# An antibody Fv against a bacterial HicB-like antitoxin

Our starting design is an antibody Fv that grips its target, a bacterial HicB-like antitoxin domain-containing protein, with both variable domains. The heavy chain lies over the target's strands and neighbouring loops, while the light chain rests against a helix. All structures and outcomes here are computed, so experiments might tell a different story.

Target: MSLQDYTTVIRPDDNGTYVAYIPAITGCHAWGQTPDEARAELINVFAMIQEEYAEKGLPMPHDVELVIANAS

Starting design: VH: QVQLQESGPGLVAPSQSLSITCTVSGFPLELYEINWVRQPPGKGLEWLGMIWDHVPEGYNSALKSRLSISKDNSKSQVFLKMNSLHTDDTARYYCAREFYLSFGYWGQGTTLTVSS VL: DIVLTQSPASLSASVGETVTITCRASGNARKYLAWYQQKQGKSPQLLVYYASKLFDGVPSRFSGSGSGTQYSLKINSLQPDDFGSYYCQHDSGIQVTFGGGTKLEIK

Modelled complex:
């Protein structure tokens, strides 16, 4: 599976930086000073995780459906 | 000010279960990843696992079969459960908030002794 | 999992000296390497993240460097308050590992 097979989320953090993450993949998150930098770092983290799954002989998780409705 | 504080039973017999609570304040728990780390007396640091609402929980692969991490956002609490305790599980247990794939904010830790 | 090997295991130095502690990763850590200071009886404190970025409030006499498999923490002009243990740490996204630690003692 490639990065484009997954939903990504980007949000601001407490300190004026941004976090980017893939909800389907535990540990696949990264930070940057801008959303573009956070996204670029996420690509690097994804590659690192993809290598580890391959090394362990495990399939990558399937993507999850992101539900945006406010159910509060 | 970001604060974390661990509390636990102190002393537990072998083969029993451990439950340690991390109480947090100064940030919205539902938005941040909390990690558990332990340190046996006179030894180094060992990561146990993490919880973050955005993803499934992660665990140290060597300990995964004995670990469970959960939380209650309304109480600002994170829980570490470890089953089938051994004397080797004697350690100081910390919770920490993640910062850039690192741990920027730590509790003061709570000591667990596993002894007959 | 990436194994981190710190050296030296212990180090004695005088106030005012400069010391360097190294951390070798068994695979490419991609700069996701952090350094912590732990004083006796206290929690670890983050010094450096992303190989070279200083955490807030950390004095500039601390500096981190490295890439790939080789990383270093440098402490310029040692102060009495710098005693303790130092740990490196890597987060691969799936597992978090720590180095074995370096005890820094004053001569």
């Amino acid at each position: 599976m490639s990065l484009q097979d997954y939903t990504t989320v980007i949000r601001p953090d407490d300190n004026g930086t941004y976090v980017a993450y893939i909800p389907a993949i535990t540990g696949c998150h990264a930070w940057g000073q801008t959303p573009d930098e956070a996204r670029a770092e996420l690509i690097n983290v994804f590659a690192m995780i993809q290598e580890e799954y391959a090394e362990k002989g495990l399939p990558m998780p399937h993507d999850v459906e992101l539900v945006i409705a406010n159910a509060s | 000010q970001v604060q974390l504080q661990e509390s636990g039973p102190g002393l537990v017999a072998p083969s029993q279960s451990l439950s340690i609570t991390c109480t947090v304040s100064g940030f919205p728990l539902e938005l941040y990843e909390i990690n558990w780390v332990r340190q046996p007396p006179g030894k180094g640091l060992e990561w146990l696992g993490m919880i973050w609402d955005h993803v499934p929980e992660g665990y140290n692969s060597a300990l995964k079969s004995r670990l469970s991490i959960s939380k209650d956002n309304s109480k600002s609490q994170v829980f570490l459960k470890m089953n089938s305790l051994h004397t080797d599980d004697t350690a100081r247990y910390y919770c920490a908030r993640e910062f850039y794939l690192s741990f920027g904010y730590w509790g003061q830790g709570t000591t667990l002794t596993v002894s007959s | 999992d990436i194994v981190l090997t710190q050296s030296p295991a212990s180090l004695s130095a005088s106030v005012g000296e400069t010391v360097t502690i190294t951390c070798r990763a068994s695979g490419n850590a991609r700069k996701y390497l952090a350094w912590y200071q732990q004083k006796q009886g206290k929690s670890p404190q983050l010094l450096v993240y992303y190989a070279s970025k200083l955490f807030d409030g950390v004095p500039s006499r601390f500096s981190g460097s490295g890439s790939g498999t080789q990383y270093s923490l440098k402490i310029n002009s040692l102060q009495p308050d710098d005693f303790g243990s130092y740990y490196c740490q890597h987060d691969s996204g799936i597992q978090v590992t720590f180095g074995g630690g370096t005890k820094l003692e004053i001569k």

Numbering runs sequentially along each chain and follows no antibody scheme. The heavy chain meets the target's Y21, H29 and W31 on the strands, and D13, D14 and T26 in loops. The light chain follows the helix from E41 to K56, where acidic side chains flank the nonpolar V45, M48 and I49. We compare each variant with the reference, the best design up to that point.

## The helix and the strand face

We begin with I to L at light-chain position 94, in CDR-L3, where the isoleucine packs against the target's I49, E52 and Y53. This variant is predicted to bind better and becomes the reference. Leucine keeps the same partners, and farther off, heavy-chain H54 gains a hydrogen bond to the target's R11. Moving the side-chain branch outward may improve the fit, though the contacts give no clear explanation.

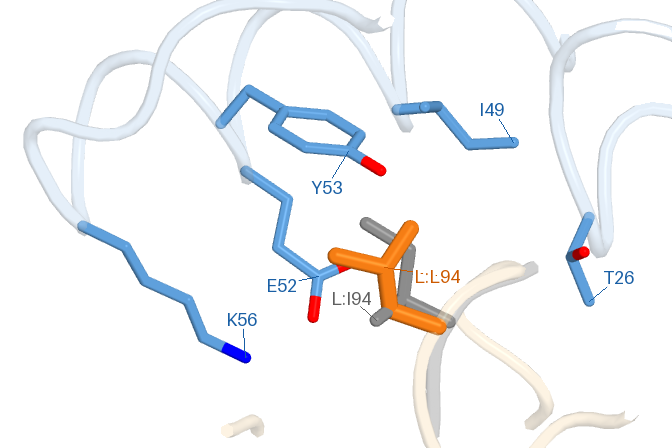
I to L at light-chain position 94 near the target's I49, E52 and Y53, with the old side chain gray, the new one orange and target residues blue. The close-ups each come from a single predicted structure, whose polar contacts are dashed; the text follows the consensus of the predictions, so the two can differ.

Next comes Y to L at heavy-chain position 100, a CDR-H3 residue lying against the target's W31. Predicted binding is worse. Leucine still reaches W31, but the neighbouring heavy-chain L101 no longer does, and the new bond to R11 disappears. A flat ring probably suits the tryptophan better.

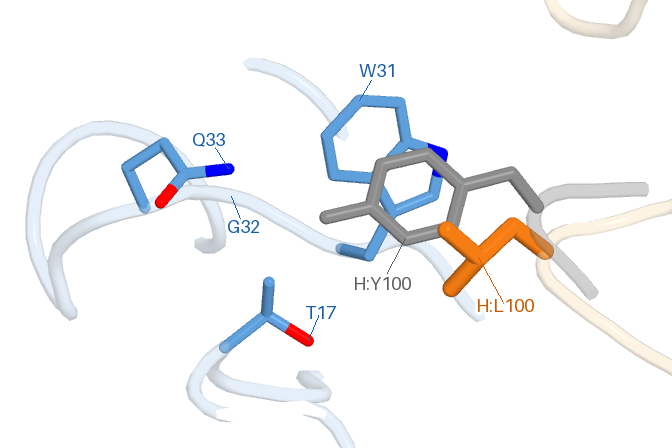
Y to L at heavy-chain position 100, beside the target's W31 and Q33.

Now three aromatics change together: Y to N at heavy-chain position 32, W to Q at heavy-chain 52, and Y to M at light-chain 32. The first hydrogen-bonds to the target's D14, and the second covers V19, Y21 and H29. The third hydrogen-bonds to E41 and N44 and packs against V45 and M48. The variant is predicted to bind far worse, and the model cannot place it reliably. Losing so much ring surface is a plausible cause, but we cannot apportion the blame.

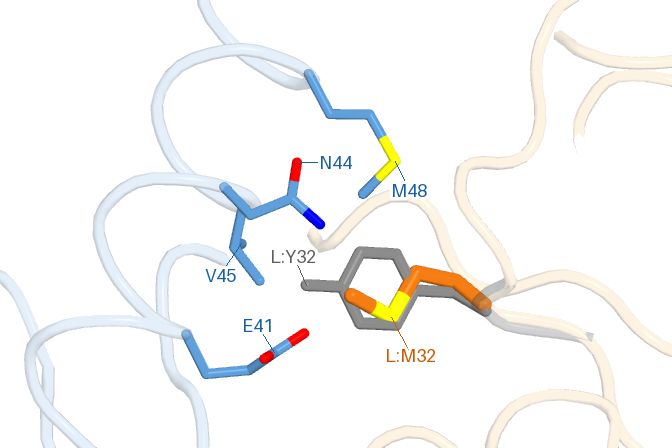
Y to M at light-chain position 32, overlaid on the earlier design's pose, with the target's E41, N44, V45 and M48.

Another variant combines L to Y at heavy-chain position 31, L to I at heavy-chain 101, and L to F at light-chain 94. These leucines touch the target's R11, its W31, and the I49, E52 and Y53 patch, respectively. The prediction is for worse binding. Heavy-chain Y31 keeps a backbone bond to R11 but not the packing, and I101 adds contact with A30. Light-chain F94 trades I49 for K56, so the ring may fit poorly, although it is only one of the suspects.

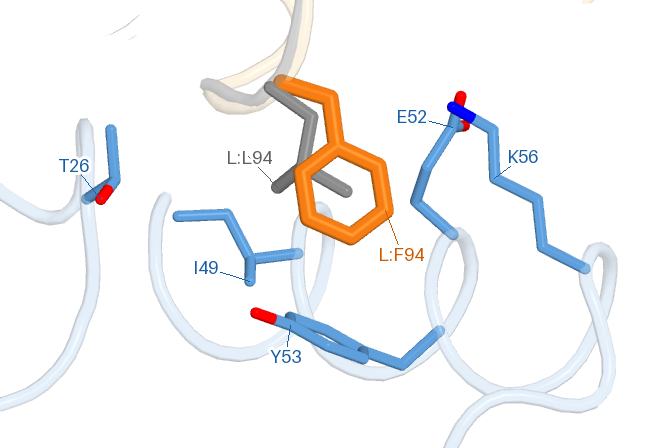
L to F at light-chain position 94, among the target's I49, E52, Y53 and K56.

In CDR-L1 we have R to Y at light-chain position 30. The arginine forms a salt bridge with the target's E51, hydrogen-bonds to N44, and leans on A47 and M48. Predicted binding stays about the same, and the reference stands. Tyrosine packs against M48 and E51 and hydrogen-bonds to the latter, which apparently makes up for the lost charge pair.

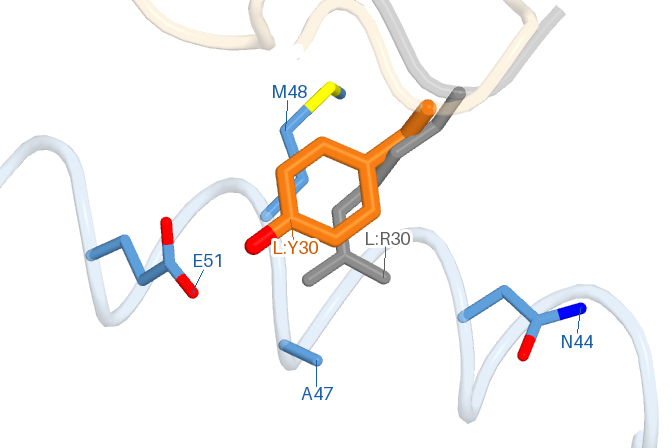
R to Y at light-chain position 30, facing the target's N44, A47, M48 and E51.

We return to the tyrosine on the target's W31, with Y to I at heavy-chain position 100. This one is predicted to bind worse. Isoleucine keeps the W31 contact and nothing else notably shifts. Both aliphatic replacements fall short, suggesting that tyrosine's broad ring or its hydroxyl offers something beyond hydrophobicity.

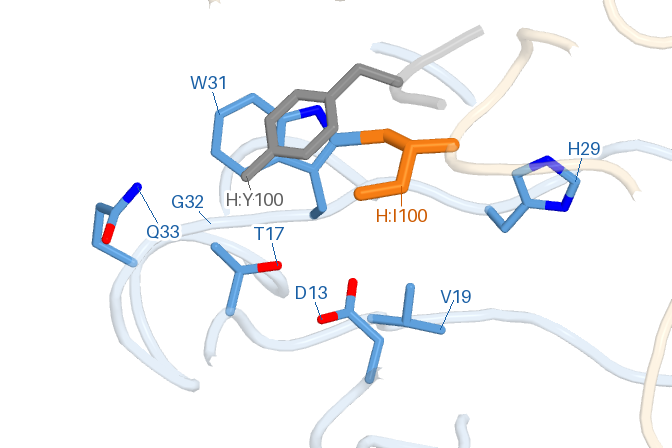
Y to I at heavy-chain position 100, with the target's H29, W31 and Q33.

## The acidic patches and their neighbours

Consider Y to F at heavy-chain position 32, E to D at heavy-chain 57, and D to N at light-chain 91. The tyrosine hydrogen-bonds to both the side chain and the backbone of the target's D14, while the other two only graze T26 and M48. Together they are predicted to bind far worse. Those light contacts persist, but heavy-chain F32 finds no stable partner, and heavy-chain L31 and M50 lose their packing on R11 and T26. The missing hydroxyl is a likely contributor, though it is not tested alone.

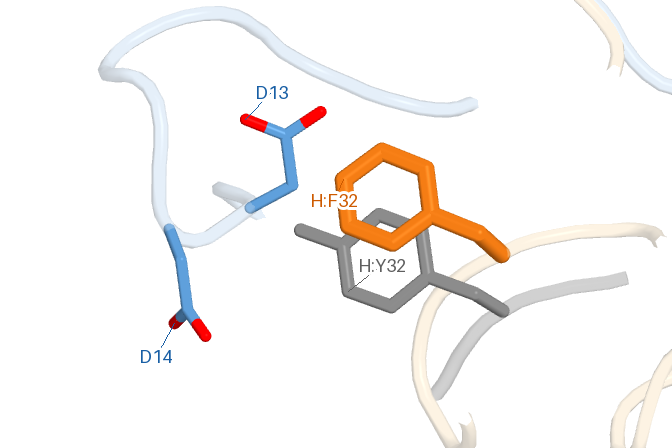
Y to F at heavy-chain position 32, near the target's D13 and D14.

The next mutation is L to R at light-chain position 94, replacing the leucine on the target's I49, E52 and Y53. The model expects worse binding. Arginine makes a salt bridge with E52 and a hydrogen bond to Y53, but it leaves I49, and light-chain S92 loses its own bond to E52. The new polar contacts seem not to repay what they displace.

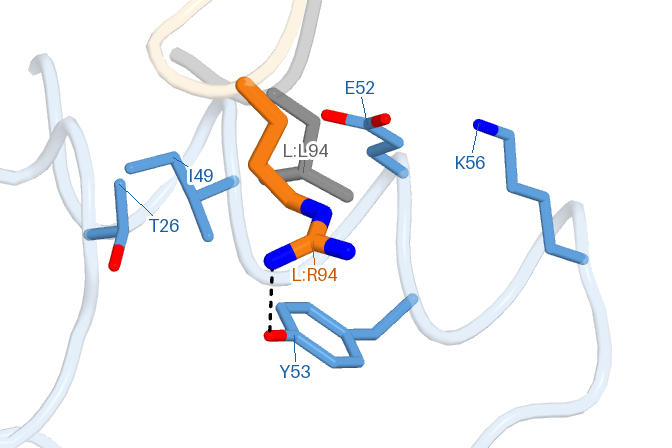
L to R at light-chain position 94, with the target's I49, E52 and Y53.

Then we have P to V at heavy-chain position 28, R to K at light-chain 30, and Y to F at light-chain 50. The proline brushes the target's D14, the arginine spans N44 to E51, and the tyrosine hydrogen-bonds to E41. This combination is predicted to bind worse. Valine makes no lasting contact, lysine retains only M48, and phenylalanine scarcely reaches E41. These conservative-looking swaps give up polar links along the helix, which may account for the decline.

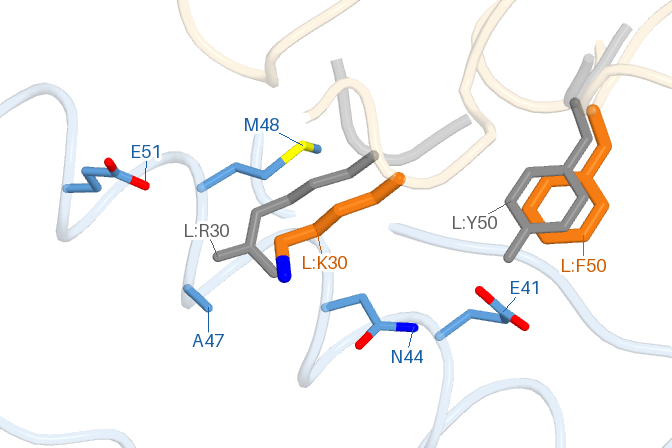
R to K at light-chain position 30 and Y to F at light-chain 50, along the target's E41, N44, M48 and E51.

Three light-chain mutations follow: A to V at position 29, D to N at 91, and G to L at 93. All the original residues skim the target's M48, and the glycine also lies close to T26, G27 and I49. Far worse binding is predicted, with no trustworthy structure for the complex. Leucine may crowd the space that glycine leaves, or disturb the loop. However, N91 now appears in two badly faring variants, so the cause stays open.

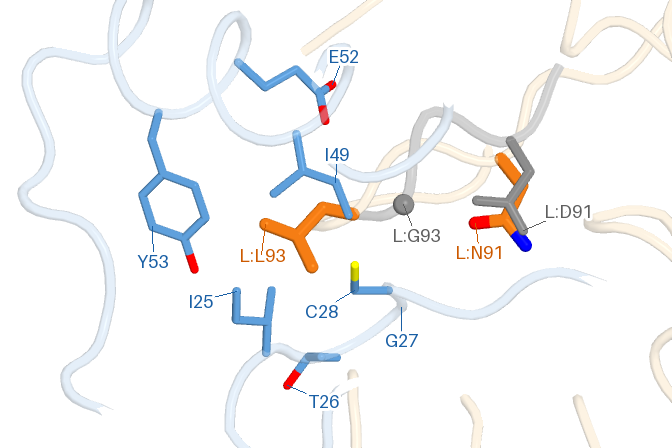
G to L at light-chain position 93 and D to N at light-chain 91, near the target's T26, G27 and I49.

Now take Y to N at heavy-chain position 100, Y to R at light-chain 32, and L to F at light-chain 94. The old residues cover the target's W31, the helix from E41 to M48, and the patch around I49. The variant is predicted to bind far worse, and its position on the target is uncertain. Arginine could in principle pair with E41, but disturbing three packing sites at once probably outweighs any such benefit.

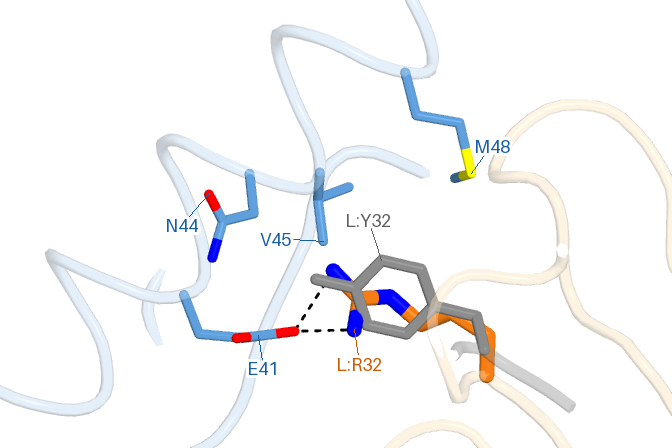
Y to R at light-chain position 32, opposite the target's E41, N44, V45 and M48.

Another set brings E to S at heavy-chain position 57, E to V at heavy-chain 98, and L to E at light-chain 94. Heavy-chain E57 hardly touches the target's T26, whereas E98 hydrogen-bonds to H29 and packs against W31. The leucine sits by I49, E52 and Y53. Binding is predicted to be far worse, and no dependable arrangement emerges. Valine cannot make the bond to H29, and a glutamate at 94 would put like charges together near E52. Either could contribute.

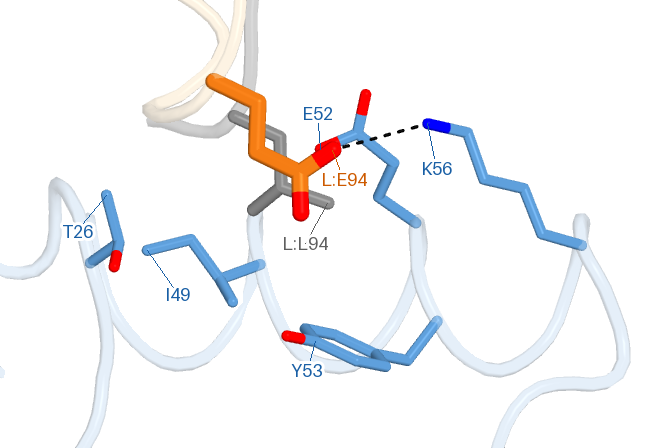
L to E at light-chain position 94, close to the target's I49, E52 and Y53.

## The heavy-chain loops around H29 and D14

This variant has H to L at heavy-chain position 54, V to Y at heavy-chain 55, and R to Y at light-chain 30. The histidine contacts the target's R11 and Y21, the valine touches P23 and T26, and the arginine bridges to E51. It is predicted to bind better, and all three mutations enter the reference. Heavy-chain L54 keeps Y21 but drops the R11 bond, and light-chain Y30 behaves as it did alone. Heavy-chain Y55 spreads over P23, I25, T26, G27 and H29, hydrogen-bonding to H29. That wider coverage looks like the source of the gain, although this variant cannot establish it.

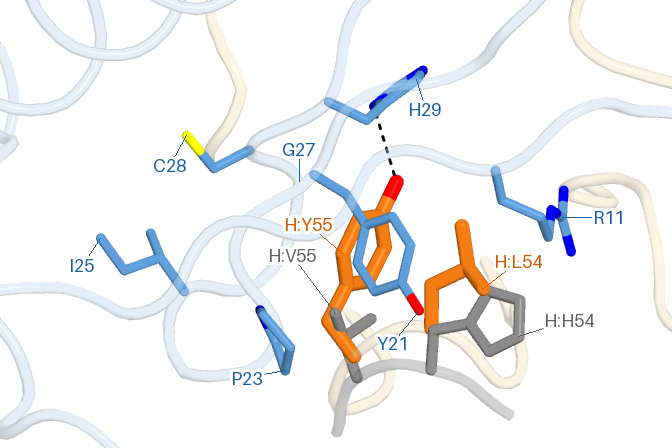
V to Y at heavy-chain position 55 and H to L at heavy-chain 54, by the target's R11, Y21, P23, I25 and H29.

Next is Y to R at heavy-chain position 32, where the tyrosine now hydrogen-bonds to the target's D14 and packs against D14 and W31. The model predicts better binding, so we carry it forward. Arginine forms salt bridges with both D13 and D14, while heavy-chain L31 loses its backbone bond to R11. A long, positive side chain appears to suit these adjacent aspartates, offering charge pairing as well as hydrogen bonds.

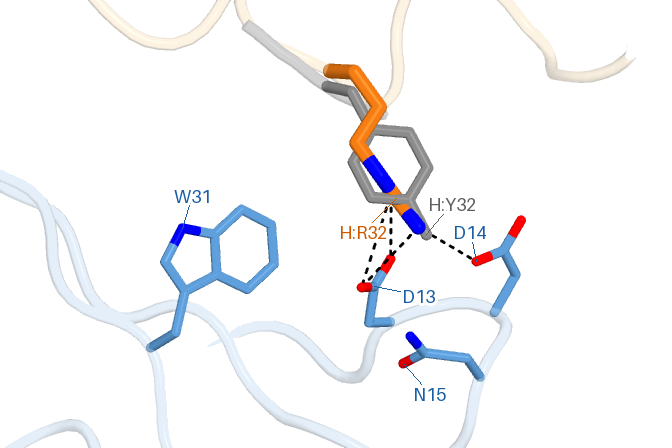
Y to R at heavy-chain position 32, beside the target's D13 and D14.

Then comes Y to V at heavy-chain position 55, restoring the original residue in place of the ring that stretches from the target's P23 to H29. This reversal is predicted to bind far worse. Valine reaches only T26, heavy-chain W52 loses W31, and heavy-chain E98 loses contacts with H29 and W31. Because it is a single mutation, we can credit Y55 with a large contribution in this background, probably through its own packing and its support of nearby residues.

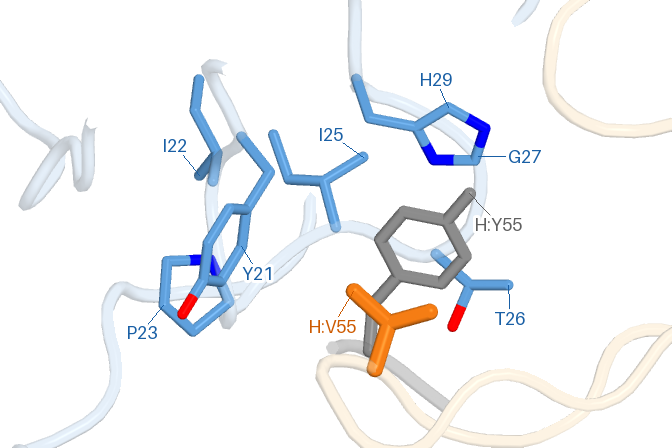
Y to V at heavy-chain position 55, with the target's P23, I25, T26, G27 and H29.

## The light chain along the helix

At the base of CDR-L3 we try H to W at light-chain position 90, where histidine just brushes the target's M48. Predicted binding is essentially unchanged, and the reference keeps its histidine. Tryptophan packs against M48 and E52, but light-chain Y30 loses its contact with A47 and its hydrogen bond to E51. Gains and losses seem to cancel.

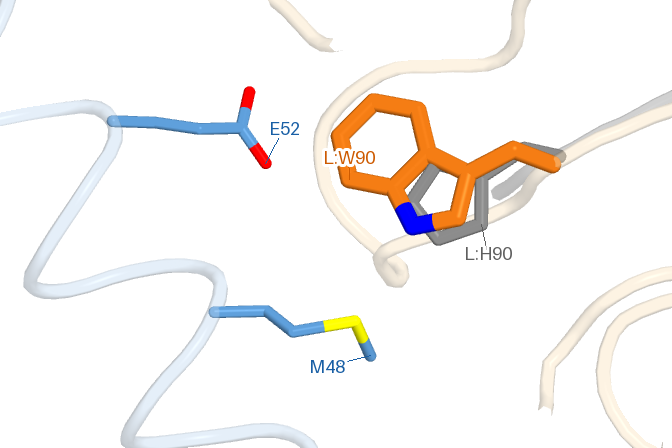
H to W at light-chain position 90, next to the target's M48 and E52.

In CDR-L2 the mutation is Y to K at light-chain position 50, whose tyrosine packs against the target's E41 and hydrogen-bonds to it. The variant is predicted to bind about as well as the reference and is not adopted. Lysine makes a salt bridge with E41 instead, so either kind of polar partner seems to serve.

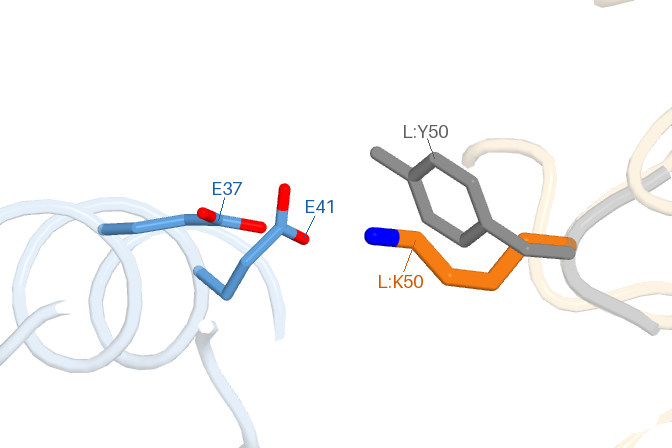
Y to K at light-chain position 50, near the target's E37 and E41.

## What this target wants

The best design overall carries heavy-chain R32, L54 and Y55 with light-chain Y30 and L94. It is predicted to bind far better than the starting design, and its interface is modelled with confidence.

Final design: VH: QVQLQESGPGLVAPSQSLSITCTVSGFPLELREINWVRQPPGKGLEWLGMIWDLYPEGYNSALKSRLSISKDNSKSQVFLKMNSLHTDDTARYYCAREFYLSFGYWGQGTTLTVSS VL: DIVLTQSPASLSASVGETVTITCRASGNAYKYLAWYQQKQGKSPQLLVYYASKLFDGVPSRFSGSGSGTQYSLKINSLQPDDFGSYYCQHDSGLQVTFGGGTKLEIK

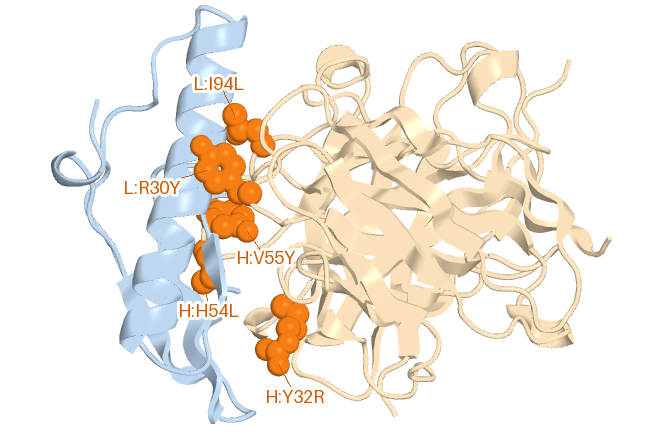
The whole final complex, with the target pale blue, the binder pale orange, and side chains that differ from the start as orange spheres.

On the heavy chain, the predictions favor tyrosine at 55 to cover the target's P23 to H29 stretch, arginine at 32 to pair with D13 and D14, and tyrosine at 100 against W31. Heavy-chain W52 and E98 also engage H29 and W31 and seem worth keeping, though they change only in combinations. The separate value of heavy-chain L54 is unknown.

On the light chain, the predictions favor leucine at 94 against the target's I49, E52 and Y53. Tyrosine at 32 lies on V45 and M48 and hydrogen-bonds to E41, and it too is replaced only in combinations. Light-chain position 30 accepts arginine or tyrosine, 50 accepts tyrosine or lysine, and 90 accepts histidine or tryptophan.

The predictions argue against shrinking heavy-chain 55 to valine, swapping the ring at heavy-chain 100 for an aliphatic side chain, and putting arginine at light-chain 94. More tentatively, they discourage removing hydroxyls that face D14 or E41 without supplying another polar partner, and adding bulk at light-chain 93. Positive charge is predicted to help at the aspartate pair, but on the helix a salt bridge does no better than a well-placed tyrosine or leucine.